Reading the interface of a minibinder against a glycosyltransferase

The starting design is an 85-residue minibinder with four helices, modelled against a glycosyltransferase 28 domain-containing protein from Bacillaceae.

Target sequence: MIFVSLGTQRFRFDRLIHKLDNLCELGVVREKVIVQSGGYHYKVSSENFVFKDFLSIEEMQKFIQSSEVTILHGGTGSIITCLKGKKKPIVVPRLKKYGEHIDDHQQEIAQLFNSKELIEVVNDMEELNERINSVRNVVFTDSLPFDNGVEITNDIREYLHSIGENM

Starting binder sequence: SEEKKKEVALSILKLLIILMGLKEVADTIVKENGDEFIEKISKYISNFTEKELKILKDLVKELSDKKNLDIVLEGISFFIAYVLN

The two are predicted to dock like this:
Amino acid sequence: MIFVSLGTQRFRFDRLIHKLDNLCELGVVREKVIVQSGGYHYKVSSENFVFKDFLSIEEMQKFIQSSEVTILHGGTGSIITCLKGKKKPIVVPRLKKYGEHIDDHQQEIAQLFNSKELIEVVNDMEELNERINSVRNVVFTDSLPFDNGVEITNDIREYLHSIGENM
Amino acid sequence: SEEKKKEVALSILKLLIILMGLKEVADTIVKENGDEFIEKISKYISNFTEKELKILKDLVKELSDKKNLDIVLEGISFFIAYVLN
């Protein structure tokens, strides 16, 4: 199946959903498509779609783990959750010019992850099918470098614990 | 600048305090405890450019709608240690 997360933004993401619906109608995407929609209703023609309004982090991790392809908006939390699941996501950043966000912040973040070869960025929907085909069942063969942040994490947790004790 | 580094550090602390469930007193806690936190963070961001500091501050703002302290903390730490390096 394909898992899609649109986040919980206060903007619709019709550009991505309509492209996926078109690919399903053409028969080039045949998998079940599970969409975390953020509470927006999307009208689709294909029978492949299942919409979920909101997911817990545990539910999201479960769908990521069972997916052959994961497609995310450019939310950093969603990207990190996917990478911790050892999946290389396709990331479609929300863009201001399409009315999908107030600015192009998601594109800036996506470029950083892309420079480390952690994601596949798609800005143009005409590239989406090729990217879906290239990432089907591709997983990282090596551990991700999340250990690089352990020292920082531990220093901050120790500090936060000391604040909690003094309250 | 050193002022920007302090600003980013305090933004991180405030977010983490809010995620601990202490939103109503977050400004007070940050004001009273921020200097030690600035010291702890500055050794990891001391060589960041103004652009990198802005990117980190923007990340902290984006993560403000997440409800999981560990995901946010680990995400910020990974971003500092690997993505921005």
């Amino acid at each position: 199946m394909i898992f899609v997360s649109l986040g919980t933004q206060r903007f619709r993401f019709d550009r991505l959903i309509h492209k996926l619906d078109n690919l399903c109608e053409l028969g080039v995407v045949r998998e079940k498509v599970i969409v975390q929609s953020g509470g927006y209703h999307y009208k689709v023609s294909s029978e492949n779609f299942v919409f979920k309004d909101f997911l817990s982090i545990e539910e999201m991790q479960k769908f990521i783990q069972s997916s052959e392809v994961t497609i995310l908006h450019g939310g950093t939390g969603s990207i990190i959750t996917c990478l911790k699941g050892k999946k290389k996501p396709i990331v479609v950043p929300r863009l201001k010019k399409y009315g999908e966000h107030i600015d192009d912040h998601q594109q800036e973040i996506a470029q950083l992850f892309n420079s480390k070869e952690l994601i596949e960025v798609v800005n143009d929907m005409e590239e989406l099918n090729e990217r879906i085909n290239s990432v089907r069942n591709v997983v990282f063969t090596d551990s991700l470098p999340f250990d690089n942040g352990v020292e920082i994490t531990n220093d901050i947790r120790e500090y936060l614990h000391s604040i909690g004790e003094n309250m | 600048s050193e002022e920007k580094k302090k600003e980013v550090a305090l933004s991180i602390l405030k977010l983490l305090i809010i995620l601990m469930g202490l939103k109503e007193v977050a400004d007070t806690i940050v004001k009273e405890n921020g200097d030690e936190f600035i010291e702890k963070i500055s050794k990891y961001i001391s060589n960041f450019t103004e652009k990198e500091l802005k990117i980190l501050k923007d990340l902290v703002k984006e993560l403000s709608d997440k409800k999981n302290l560990d995901i946010v903390l680990e995400g910020i730490s990974f971003f500092i240690a690997y993505v921005l390096n």

The binder's first two helices lie against the target's C-terminal helix, touching Ile156, Tyr159, Leu160 and Ile163. Its third helix reaches target Thr76 and Leu112. Its fourth runs past target Ile152 and Thr153 toward Phe113, Leu118 and Pro145, and forms salt bridges with target Lys84 and Arg157.

All structures and effects here come from a structure prediction model rather than from measurement, so real binding may differ. Each candidate makes one change to the parent sequence, meaning the best design so far, and is compared with it.

1. E62D, in the binder's third helix, is predicted to leave binding about the same. Glu62 rests against target Gly75 and Thr76 and hydrogen-bonds to both the backbone and side chain of Thr76. The shorter Asp62 gives up the packing but keeps the hydrogen bonds, which suggests that either carboxylate can serve this site. The starting design remains the parent sequence.

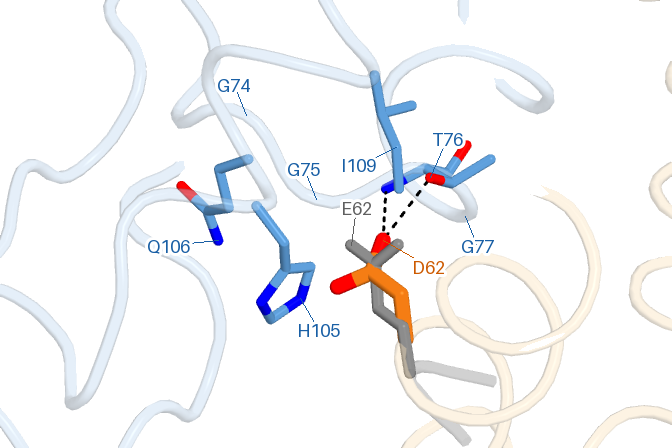
E62D near target Gly75, Thr76 and Gly77, with the old side chain in gray, the new one in orange and target residues in blue. These views use one predicted model apiece and draw its polar contacts as dashes; the text counts only contacts that most of the models share.

2. K66Y, in the loop between the binder's third and fourth helices, is predicted to improve binding. Lys66 has no lasting contact with the target. Tyr66 settles against target Ile57 and Gly77 and hydrogen-bonds to Thr81 and the Gly77 backbone. Elsewhere, binder Lys54 pairs with target Glu108, and binder Phe79 meets target Ile109. A large, uncharged side chain seems able to use surface that the flexible lysine leaves uncovered. K66Y joins the parent sequence.

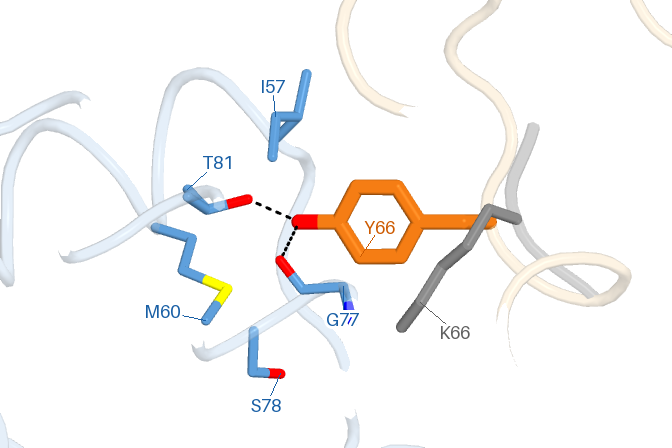
K66Y beside target Ile57, Gly77 and Thr81.

3. With K43R, in the second helix, no real shift in binding is predicted. Lys43 forms a salt bridge with target Asp155, whereas Arg43 forms one with Glu151, and neighboring binder Tyr44 stops packing against Asp155. Trading one acidic partner for another plausibly comes out even, and Lys43 is kept.

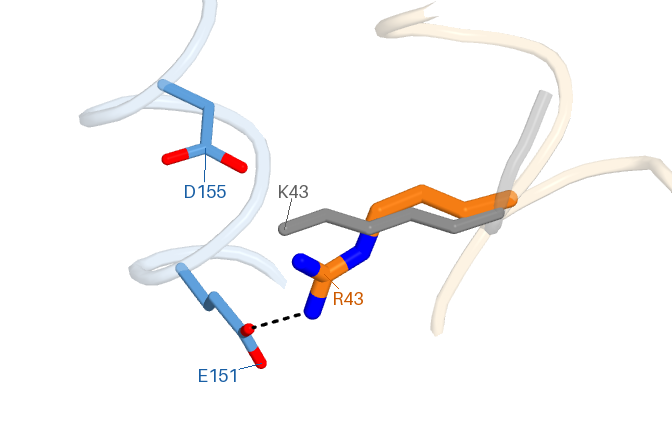
K43R with target Glu151 and Asp155.

4. Y66L is predicted to make little difference to the stability of the complex. Leu66 still touches target Gly77, but lacks the tyrosine's hydrogen bonds and its contact with target Ile57. The salt bridge from binder Lys54 to target Glu108 also disappears. Since leucine does about as well, those hydrogen bonds are probably not essential, and uncharged bulk may be enough. Tyr66 stays.

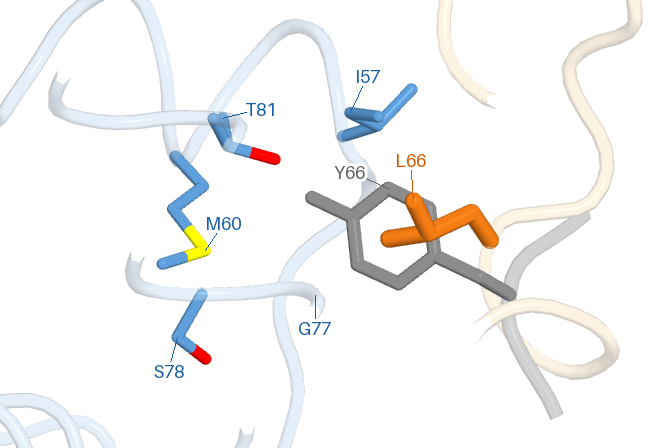
Y66L near target Ile57, Gly77 and Thr81.

5. L16F, in the first helix, is predicted neither to boost nor to diminish binding appreciably. Leu16 lies against target Leu160, and the larger Phe16 reaches Ile156 as well. This hydrophobic patch apparently accepts either side chain, and an added contact need not bring an advantage. The change is not adopted.

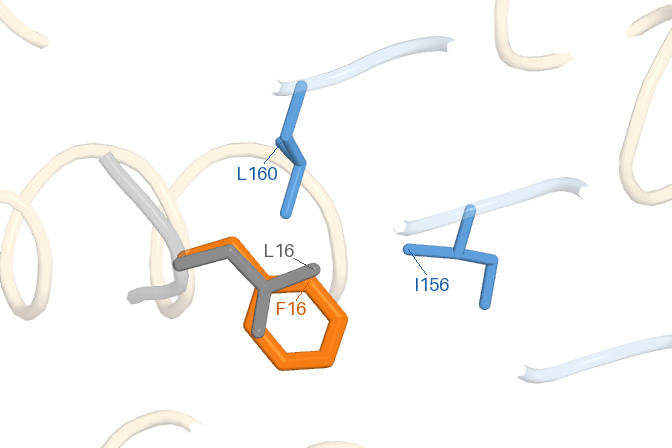
L16F against target Ile156 and Leu160.

6. S77Y, in the fourth helix, is predicted to destabilize the complex severely. Ser77 nestles against target Gly149, Ile152 and Thr153, hydrogen-bonding to the backbone and side chain of Thr153. Tyr77 keeps only Ile152 from that group and finds a hydrogen bond to the backbone of target Pro145. Binder Ala81 and Tyr82 both lose touch with target Asn148. The ring is probably too large for a spot where the two helices approach so closely. Ser77 is retained.

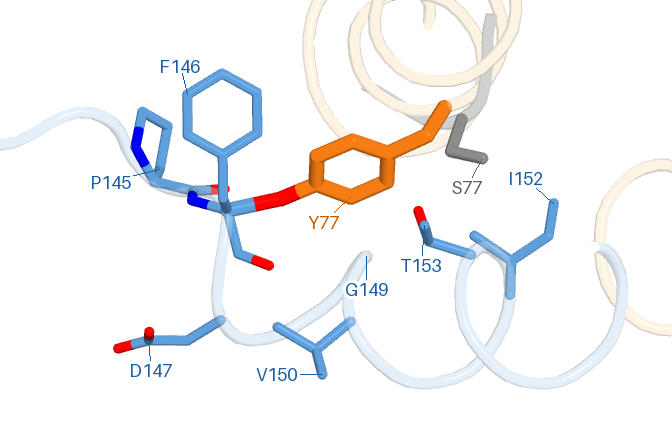
S77Y among target Pro145, Gly149, Ile152 and Thr153.

7. For E36D, in the second helix, predicted binding is essentially unchanged. Glu36 and Asp36 both lean on target Tyr159, and no other contact shifts. The length of this acidic side chain seems to matter little, and the parent sequence keeps Glu36.

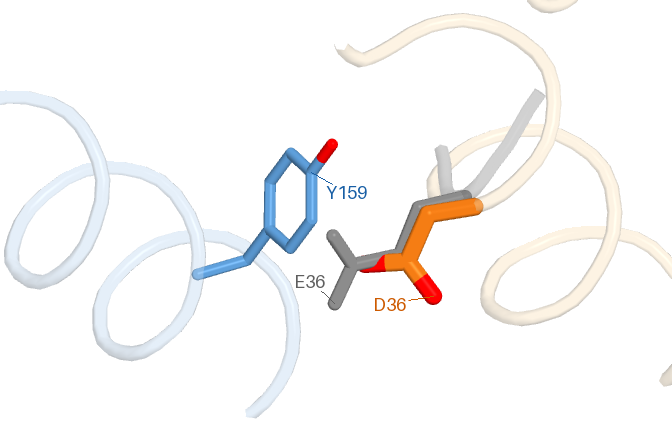
E36D next to target Tyr159.

8. E74R, in the fourth helix, is predicted to impair binding. Glu74 makes salt bridges with target Lys84 and Arg157. Arg74 places a positive charge close to those same positive residues, so attraction likely turns into repulsion. The candidate is set aside.

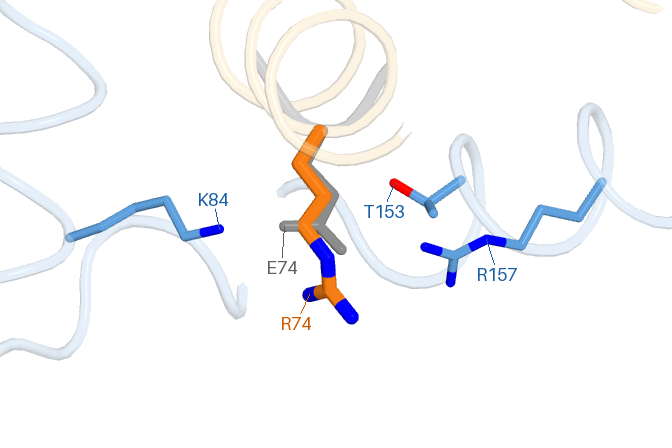
E74R facing target Lys84 and Arg157.

9. Y66R is predicted to diminish binding. Arg66 touches target Gly77 but loses the tyrosine's contact with Ile57 and its hydrogen bonds, while binder Lys54 and Phe79 part from target Glu108 and Ile109. Leucine gives up much the same contacts without a clear penalty, so the side chain's character may be the difference. Lysine and arginine both fare worse here than tyrosine, suggesting that this patch prefers an uncharged partner to a positive one. Tyr66 remains.

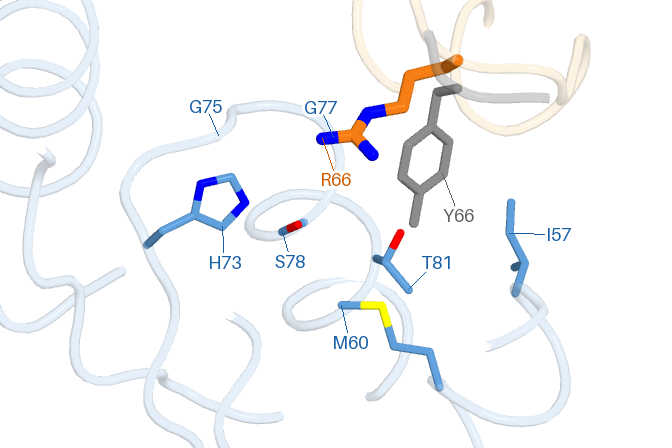
Y66R near target Ile57, Gly77 and Thr81.

10. N33L, in the second helix, is predicted to have little effect on binding. Asn33 touches target Ile163 and makes a backbone hydrogen bond with target Tyr159. Leu33 loses the former and keeps the latter, as is reasonable for a bond that uses the main chain. The more hydrophobic side chain finds no new partner, and the change is dropped.

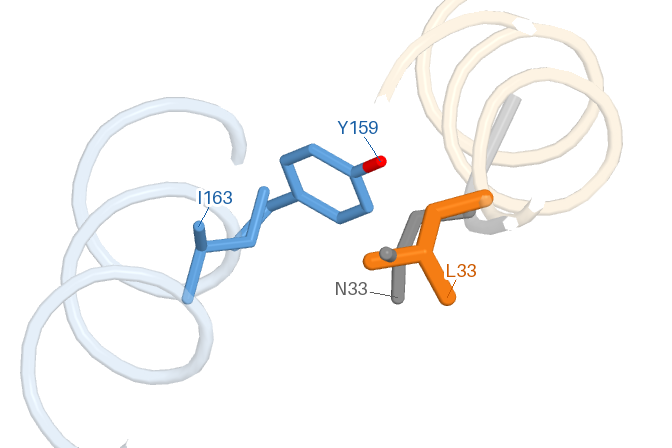
N33L beside target Tyr159 and Ile163.

11. N68V, in the loop before the fourth helix, is predicted to destabilize the complex. Asn68 only grazes target Ile57, and Val68 makes no consistent contact. Binder Tyr44, Lys54 and Glu62 lose interactions with target Asp155, Glu108 and His105, respectively, but each of these losses also occurs in a neutral candidate. The contacts therefore leave the result unexplained, although branched valine might suit the loop's shape less well. Asn68 is kept.

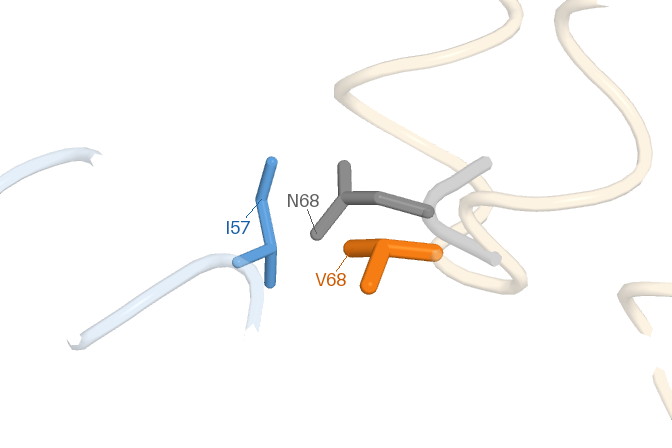
N68V near target Ile57.

12. Y82I, near the end of the fourth helix, is predicted to boost binding greatly. Tyr82 spreads across target Lys116, Leu118, Pro145 and Asn148, with a backbone hydrogen bond to Lys116. Ile82 instead touches just the hydrophobic Phe113 and Leu118. Farther away, binder Lys40 gains a salt bridge with target Asp155 and binder Ile55 meets target Thr76 and Ile109, while binder Leu13, Phe37 and Tyr44 shed some packing. A compact nonpolar side chain may fit this site better and let the whole binder settle differently. Y82I is carried forward alongside K66Y.

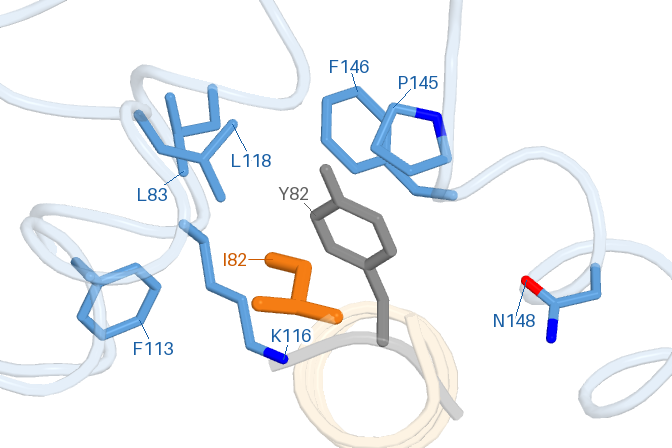
Y82I among target Phe113, Lys116, Leu118, Pro145 and Asn148.

13. S77V is predicted to impair binding. In the current parent sequence, Ser77 touches target Ile152 and Thr153 and hydrogen-bonds to the latter. Val77 contacts Gly149 and Ile152 but has no hydroxyl to offer, and the salt bridge from binder Lys40 to target Asp155 is lost too. Valine and tyrosine both add bulk and both lose Thr153, so this position appears to need a small hydrogen-bonding residue. The serine stays.

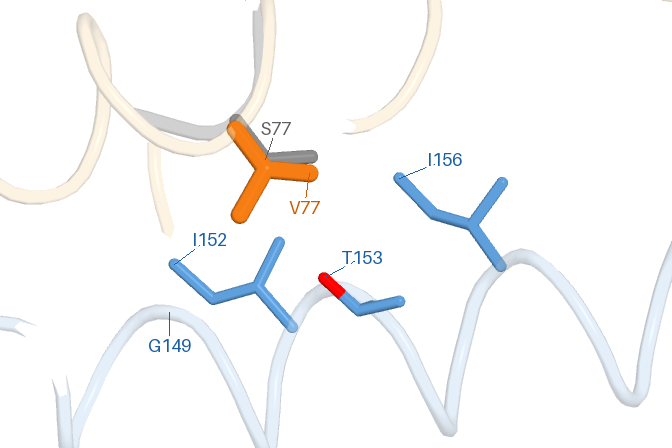
S77V against target Gly149, Ile152 and Thr153.

14. For I80F, in the fourth helix, the prediction is diminished binding. Ile80 and Phe80 both contact target Ile152, so the ring gains no new partner. Binder Leu59 picks up target Ile80, but binder Phe79 leaves target Phe113 and binder Asn85 loses its hydrogen bond to target Asn148. The extra bulk may disturb how the helix sits, and the change is discarded.

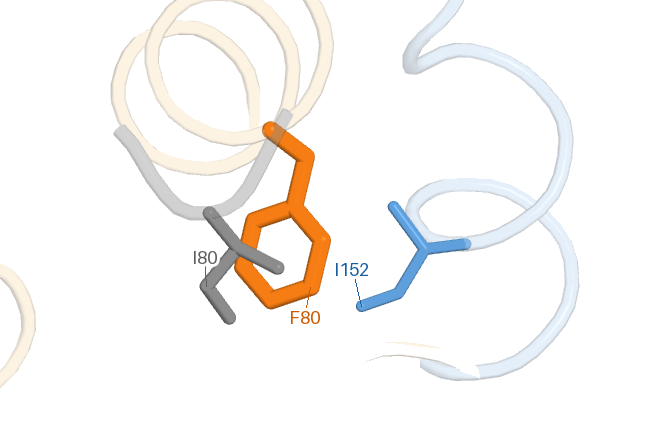
I80F next to target Ile152.

15. A81K, also in the fourth helix, leaves the predicted stability of the complex much as it was. Ala81 touches target Asn148, whereas Lys81 extends to Phe146 and Gly149 without forming a salt bridge. Binder Phe78 gains contact with target Leu144 and Asn148, while binder Asn85 loses Pro145 and Asn148. The gains and losses seem to offset each other, and Ala81 remains.

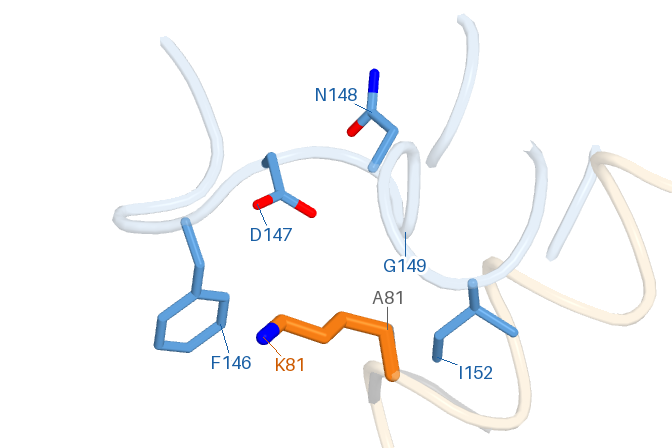
A81K near target Phe146, Asn148 and Gly149.

16. N85V, at the binder's C-terminus, is predicted to be roughly neutral for binding. Asn85 rests on target Pro145 and hydrogen-bonds to Asn148. Val85 keeps Pro145 and makes a backbone hydrogen bond with target Lys116 instead, while binder Ile82 also reaches Pro145. The chain end appears to have comparable ways of sitting, and the parent sequence is unchanged.

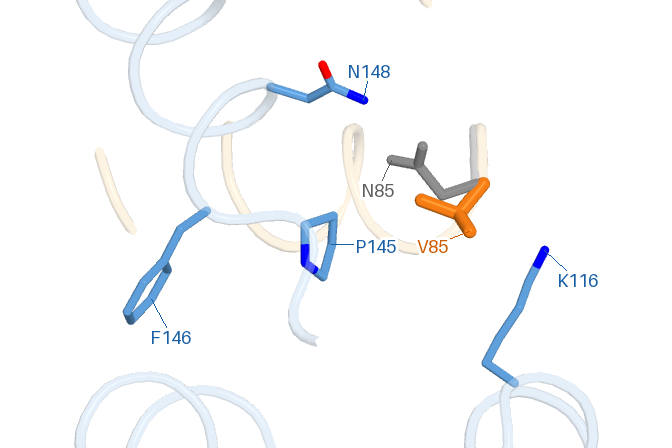
N85V with target Lys116, Pro145 and Asn148.

17. L59Y, in the third helix, is predicted to stabilize the complex. Leu59 touches only target Thr76, while Tyr59 covers Thr76, Gly77 and Ile80. Binder Ser77 regains its hydrogen bond to the backbone of target Thr153 and binder Val83 meets target Leu112, though binder Ile55 and Asn85 give up interactions with target Thr76 and Asn148. Because glycine has no side chain, the target may leave room here for a broad, flat ring. L59Y is adopted.

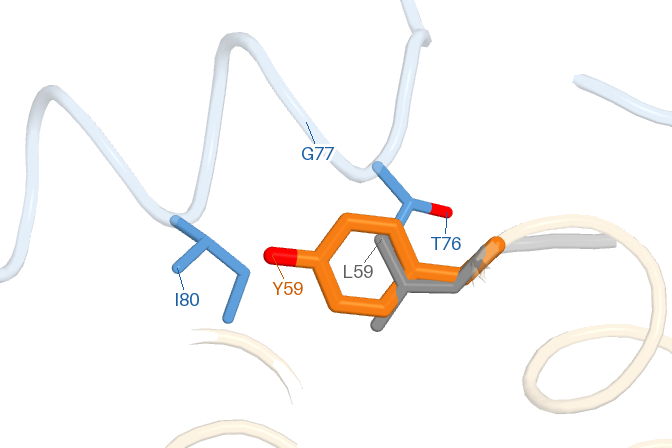
L59Y against target Thr76, Gly77 and Ile80.

The best design overall combines K66Y, Y82I and L59Y. It is predicted to bind far better than the starting design, and its interface is modelled with confidence.

Final binder sequence: SEEKKKEVALSILKLLIILMGLKEVADTIVKENGDEFIEKISKYISNFTEKELKILKDYVKELSDYKNLDIVLEGISFFIAIVLN

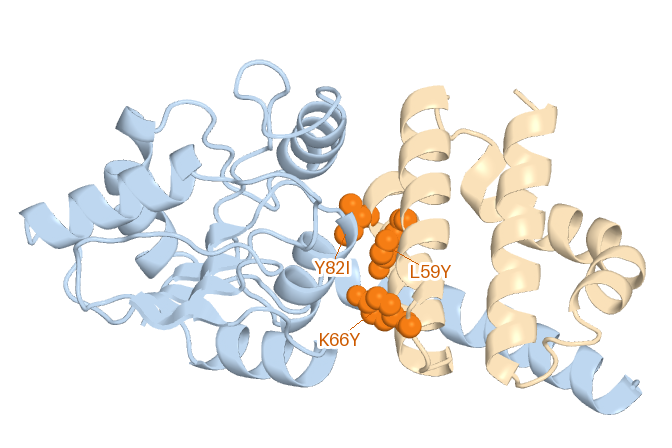
The final complex, with the target in pale blue, the binder in pale orange and the side chains that differ from the start as orange spheres.

Against this target, the predictions favor a compact hydrophobic residue at binder position 82, facing target Phe113 and Leu118, and an aromatic ring at position 59, covering target Thr76, Gly77 and Ile80. Position 66 suits a sizeable uncharged residue, either tyrosine or leucine. In the final model Tyr66 retains only its packing against target Ile57, another hint that its hydrogen bonds are dispensable.

The predictions also favor keeping a small serine at binder position 77 to hydrogen-bond with target Thr153, an acid at 74 near target Lys84 and Arg157, isoleucine at 80 against target Ile152, and asparagine at 68. The first two helices supply further packing along the target's C-terminal helix, with salt bridges to its Asp155. The substitutions tried at binder positions 16, 33, 36, 43, 62, 81 and 85 make little predicted difference. What the predictions disfavor is added bulk at 77 or 80, positive charge at 66 or 74, and valine at loop position 68.